Student: What surface does the binder cover on our target, a ferredoxin from Actinomycetes?

Tutor: The site is mostly loops, mixing acidic side chains with aromatic and aliphatic ones. All structures and binding effects here are computed, not measured.

Student: Here is the target: MMVGYWDPLPALEAAGDSGLVWRGDWSDRNWRNVPGPFYCGLTDTVWHLLDVAPDNVLCDDEDRGFVFRQPSDAVAVAGIVMTAHDDCYLGFARDGDEHWTVPAVREWWSERHRVEEWIDRVLPQWGANGDLAEAAGARRYSEYLAGELADDLRHYMFWLDCRRSPAPGECLPEL

And here is the starting minibinder, our baseline: RRFLFQARYIFAKVIRNYGVSDVDVEAMSDAELQAWLASDDAQDVLDRAVEASDGEDEPVMDHLRERFLGQ

This is the structural model for those sequences.
């Protein structure tokens, strides 16, 4: 269980080729991106992302990328940088904190059924087609959405407001 | 061809994100885009984006110069 929000941007600044994950196209982002600093939309990192960042990123059934779980350590951040390395669109972005607000996170959460319905549609199709890595990614997203995501978003909302970890006993914002 | 599609996407993104030009690369034909990419105007867009970022985005703009402008 995460105790507080871990801001991944310092680890990104320390990673090699950090400039490849930079300002994004907020208006063109995949709606499946979980709120947080990293997000994606159009990308040219087809099957590469499944090798280097399978716990954090996926492409949807229209080959658009998204972050389904924000990185929680430097290894995961390095994986996201690796997904961007040969991406001619530079589709992975790091400026989500400039766009997300507490109300926007709540709105995304209130519409999370769209993600659940999409997962329910693609899982059997990917299973039947032998797209096992894609199906595993969708299952990870589904499990996260039903499990830890709510608490992680509450910590993120606190961090968006306060830019620090909560003190012991401090209440987190409600979704 | 993916090169022109990718160039159109990237330069539209730079222009939109930094607000550094009124040009609408998404409205250009492929021939117009090829000519524009060879022009000083494409270079100016990337130079202005570096300036708008106070130099912080120079590495990504250098990458774009190499990939799309032949530098």
């Amino acid at each position: 269980m995460m105790v507080g929000y871990w801001d991944p941007l310092p680890a990104l600044e320390a990673a090699g080729d950090s400039g490849l994950v930079w300002r994004g196209d907020w208006s063109d982002r995949n709606w499946r991106n979980v709120p947080g600093p990293f997000y994606c939309g159009l990308t040219d990192t087809v099957w590469h992302l499944l090798d280097v960042a399978p716990d954090n990123v996926l492409c949807d059934d229209e080959d658009r990328g998204f972050v389904f779980r924000q990185p929680s350590d430097a290894v995961a951040v390095a994986g996201i940088v690796m997904t961007a390395h040969d991406d001619c669109y530079l589709g992975f972005a790091r400026d989500g904190d400039e766009h997300w607000t507490v109300p926007a996170v709540r709105e995304w959460w209130s519409e999370r059924h769209r993600v659940e319905e999409w997962i329910d549609r693609v899982l059997p199709q990917w299973g039947a087609n032998g797209d096992l890595a894609e199906a595993a990614g969708a299952r990870r997203y589904s499990e996260y959405l039903a499990g830890e995501l709510a608490d992680d978003l509450r910590h993120y909302m606190f961090w968006l407001d306060c830019r620090r970890s909560p003190a012991p006993g401090e209440c987190l914002p409600e979704l | 061809r993916r090169f022109l599609f990718q160039a159109r996407y990237i330069f539209a993104k730079v222009i939109r994100n930094y607000g550094v030009s009124d040009v609408d690369v998404e409205a250009m034909s492929d021939a117009e885009l090829q000519a524009w990419l060879a022009s000083d105007d494409a270079q100016d867009v990337l130079d202005r984006a570096v300036e708008a970022s106070d130099g912080e985005d120079e590495p990504v703009m250098d990458h774009l110069r190499e990939r799309f402008l032949g530098q």

For the first step, is N17->D in the binder's first helix predicted to be better, worse or a tie?

Tutor: Worse. Neither version has a reliable docked position, so contacts cannot say why.

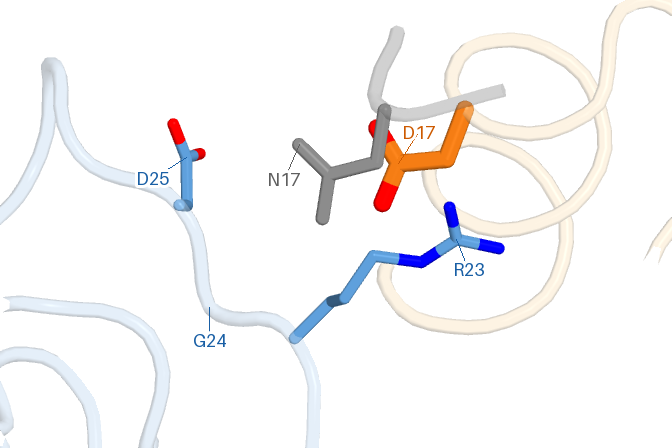
N17->D near target R23, G24 and D25, with the old side chain gray, the new one orange and target residues blue. Only one of the repeated predictions is pictured each time, with dashes for its possible hydrogen bonds; the text counts only contacts that most of the models share.

Student: Does Q6->N + I10->M, in the same helix, cost us any predicted binding?

Tutor: Yes, it does. One edit shortens an amide and the other unbranches a hydrophobic side chain, but the placement stays uncertain and their effects cannot be separated.

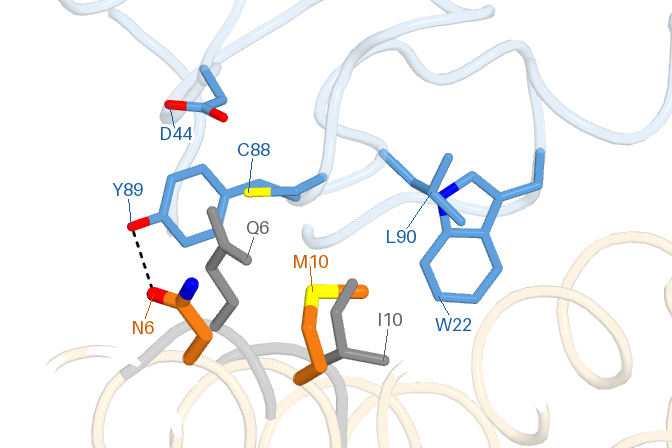
Q6->N + I10->M near target W22, D44, C88, Y89 and L90.

Student: Consider Y9->I. Does it raise, lower or preserve predicted binding?

Tutor: It roughly preserves it. Trading this first-helix ring for a branched side chain leaves the docking unresolved, and we keep the baseline.

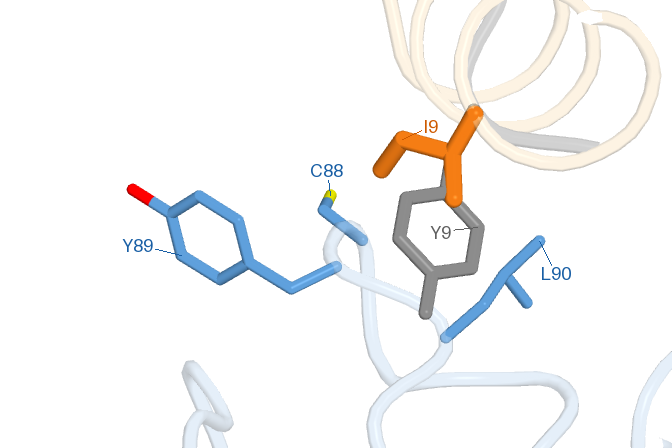
Y9->I near target C88, Y89 and L90, with the old binder overlaid on the new pose.

Student: What happens when the binder carries I10->M + K13->M?

Tutor: Predicted binding deteriorates. The pair removes a positive charge from the first helix, with no trustworthy pose to interpret. Both losing pairs contain M10, but it never appears alone.

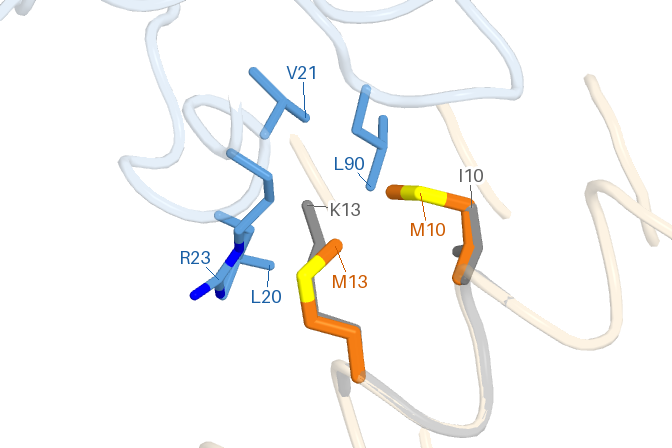
I10->M + K13->M near target L20, V21, R23 and L90, with the old binder overlaid on the new pose.

Student: What does Q6->Y + I10->K do?

Tutor: It weakens predicted binding. A bulky ring and a positive charge arrive together, and the binder still finds no convincing position, so neither can be singled out.

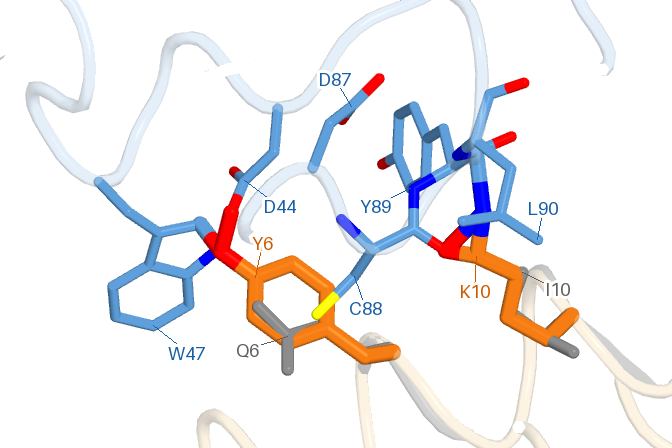
Q6->Y + I10->K near target D44, W47, D87, C88, Y89 and L90, with the old binder overlaid on the new pose.

Student: Is I10->V predicted to improve on the baseline?

Tutor: Yes, and it becomes the baseline. A credible pose appears, with binder V10 against target Y89. Valine is one carbon smaller than isoleucine, which may let the helix settle against that ring.

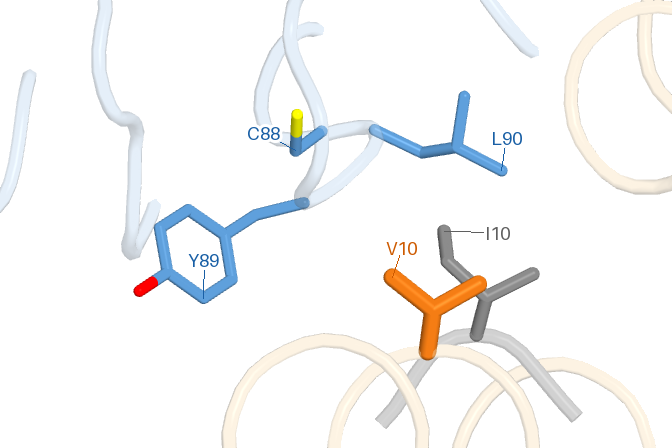
I10->V near target C88, Y89 and L90.

Student: How would you tag F68->Y, in the fourth helix: better, worse or tie?

Tutor: A predicted tie. Binder F68 only grazes target C88, whereas tyrosine hydrogen-bonds to its backbone, and binder V60 gains contact with target G19. An exposed hydrogen bond may merely replace one to water. F68 stays.

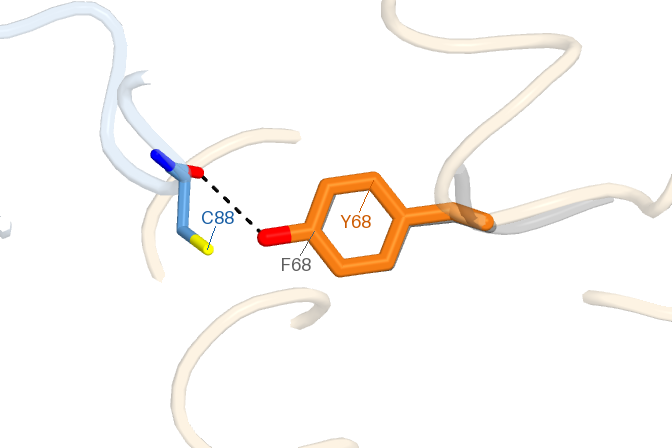
F68->Y beside target C88.

Student: Does Y9->F cost us anything?

Tutor: Yes, predicted binding falls. The ring still lies against target D28, L42 and Y89, but without the hydroxyl it cannot hydrogen-bond to D28. Binder E56 and D57 also lose their salt bridges to target R23. Perhaps a wholly nonpolar ring sits poorly against the D28 carboxylate.

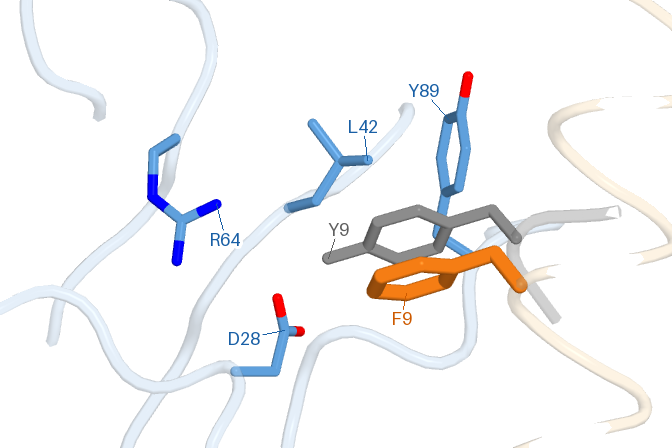
Y9->F near target D28, L42, R64 and Y89.

Student: Take F68->M. Does predicted binding rise, fall or hold?

Tutor: It falls, although methionine rests more fully on target C88. Binder Q6, V60 and M61 gain contacts with target D44, G19 and W22, respectively. Meanwhile binder N17 leaves target W22, and binder H63 loses its hold on target D86 and the D87 backbone. Those losses may outweigh the gains.

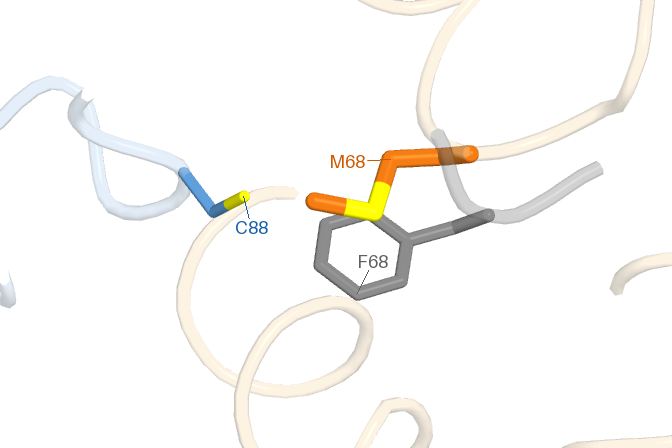
F68->M beside target C88.

Student: What happens with V60->S?

Tutor: Predicted binding deteriorates sharply, and the pose is no longer dependable. Binder V60, on the fourth helix, nestles against target W22 and L90. Small, polar serine probably cannot cover that hydrophobic patch.

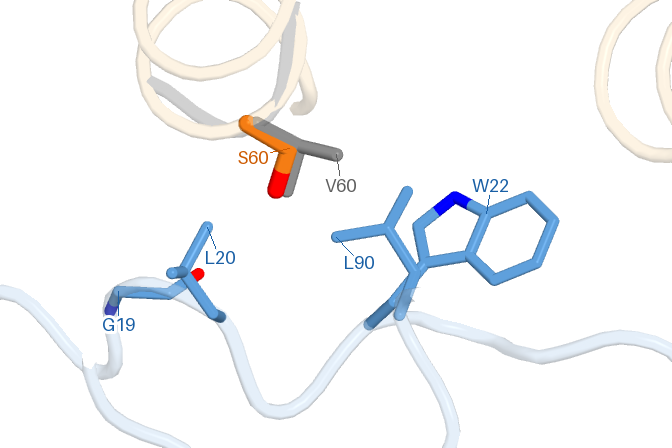
V60->S near target G19, L20, W22 and L90, with the variant overlaid on the earlier pose.

Student: What does Y9->V do to binding?

Tutor: It strengthens it in the prediction, giving a new baseline. Valine keeps the packing on target L42 and Y89 but leaves D28 altogether. Binder Y18, E56 and H63 also lose interactions with target W22, R23 and D86, respectively, so contacts do not explain the gain. Evidently the D28 hydrogen bond is dispensable; unlike phenylalanine, valine may avoid crowding the carboxylate.

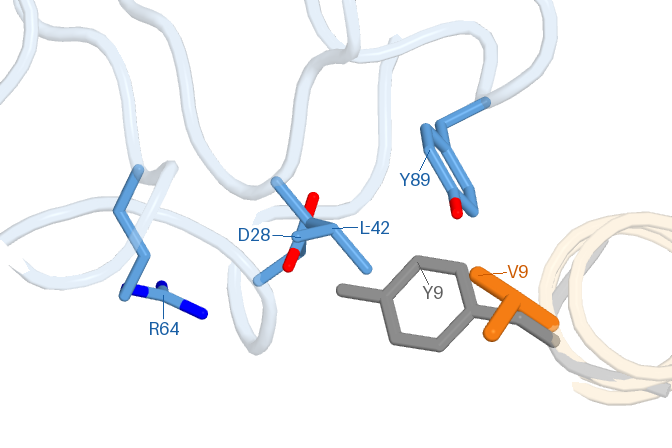
Y9->V near target D28, L42, R64 and Y89.

Student: Is N17->P a predicted improvement?

Tutor: No, it is far worse, with no reliable docking left. Binder N17 touches target W22 and D25 and hydrogen-bonds to D25. Proline lacks a backbone amide hydrogen and probably distorts the helix there.

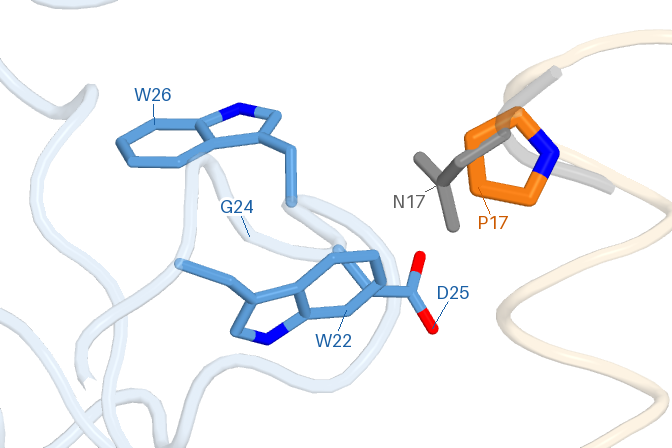
N17->P near target W22, G24, D25 and W26, with the variant overlaid on the earlier pose.

Student: Better, worse or tie for N17->V?

Tutor: Better, by prediction, and we carry it forward. Valine gives up the hydrogen bond to target D25 while still touching D25 and W22. A nonpolar side chain plausibly suits the tryptophan ring better. The earlier aspartate might have been repelled by D25, though that design has no firm pose.

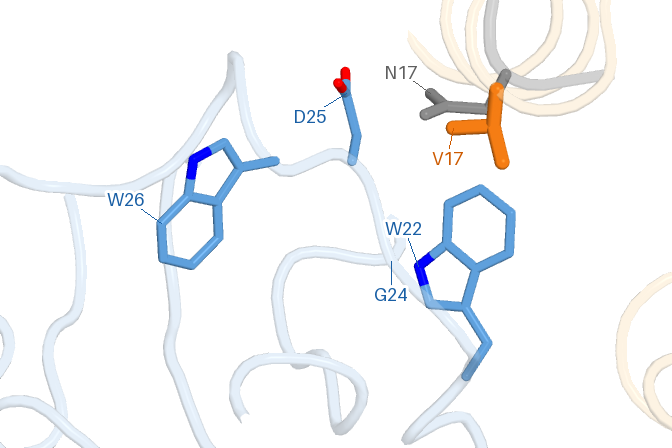
N17->V near target W22, G24, D25 and W26.

Student: Does V9->Y + H63->Y cost us any binding?

Tutor: No, predicted binding improves, and both edits join the baseline. Binder Y9 regains its hydrogen bond to target D28, still packing on L42 and Y89. On the fourth helix, H63 touches only target L20; Y63 also reaches D86, D87 and C88, hydrogen-bonding to D86's side chain and backbone. Binder V10, V60 and M61 pick up target L90, L20 and W22, respectively. The longer reach of Y63 may help, but this step cannot divide the credit.

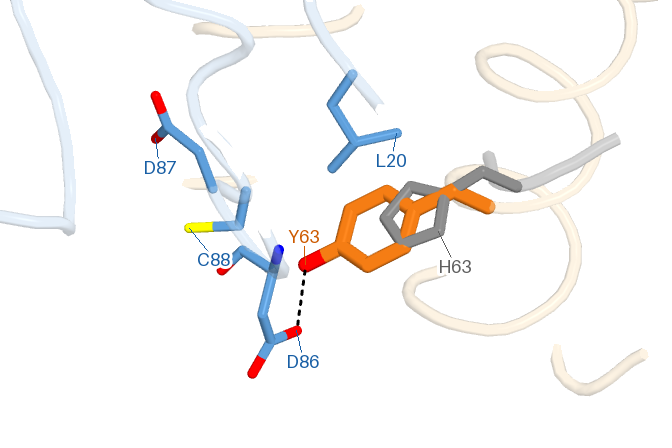
H63->Y near target L20, D86, D87 and C88.

Student: Consider R16->N + R67->I. Is predicted binding raised, lowered or preserved?

Tutor: Greatly lowered, and the pose becomes uncertain. Binder R16, on the first helix, forms a salt bridge with target D25 and a hydrogen bond to S27, while R67, on the fourth, merely brushes target C88. Short, neutral asparagine cannot replace that salt bridge, making it the likelier cause, but neither edit is isolated.

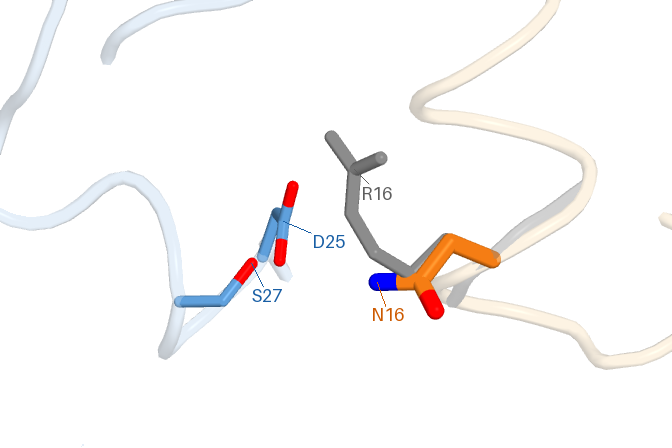
R16->N near target D25 and S27, with the variant overlaid on the earlier pose.

Student: Which design comes out best overall?

Tutor: The one carrying I10->V + N17->V + H63->Y, with tyrosine restored at position 9. It has a confidently modelled interface and is predicted to bind far better than the start: RRFLFQARYVFAKVIRVYGVSDVDVEAMSDAELQAWLASDDAQDVLDRAVEASDGEDEPVMDYLRERFLGQ

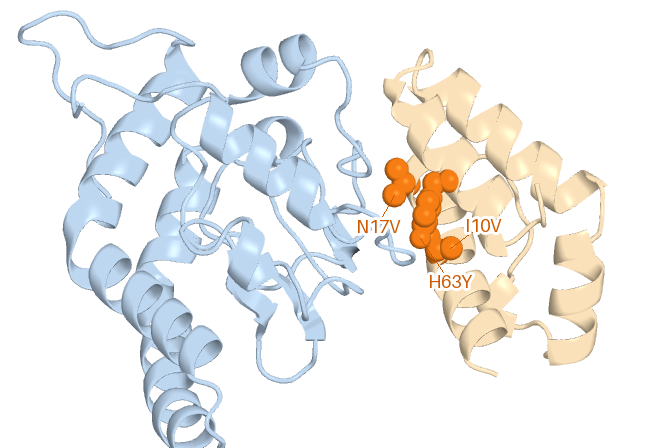
The whole final complex, target pale blue and binder pale orange, with side chains that differ from the start as orange spheres.

Student: So what does this target want from a binder?

Tutor: The predictions favor hydrophobic coverage of target W22, Y89 and L90 by the binder's first and fourth helices. Compact valines suit binder positions 10, 17 and 60, with F5, Y18, M61 and L64 packing alongside. Position 9 takes valine or tyrosine against target L42 and Y89. Tyrosine at 63 reaches the target's D86 loop, though its support comes from a paired edit, and position 68 accepts phenylalanine or tyrosine.

Complementary charges surround this patch: binder R2, K13 and R16 meet target D44, D28 and D25, respectively, while binder E56 and D57 meet target R94. None of these side chains is tested alone.

The predictions argue against serine at binder position 60, proline or aspartate at 17, phenylalanine at 9, methionine at 68, and removing R16 and R67 together. They also show that an added hydrogen bond need not mean a better design.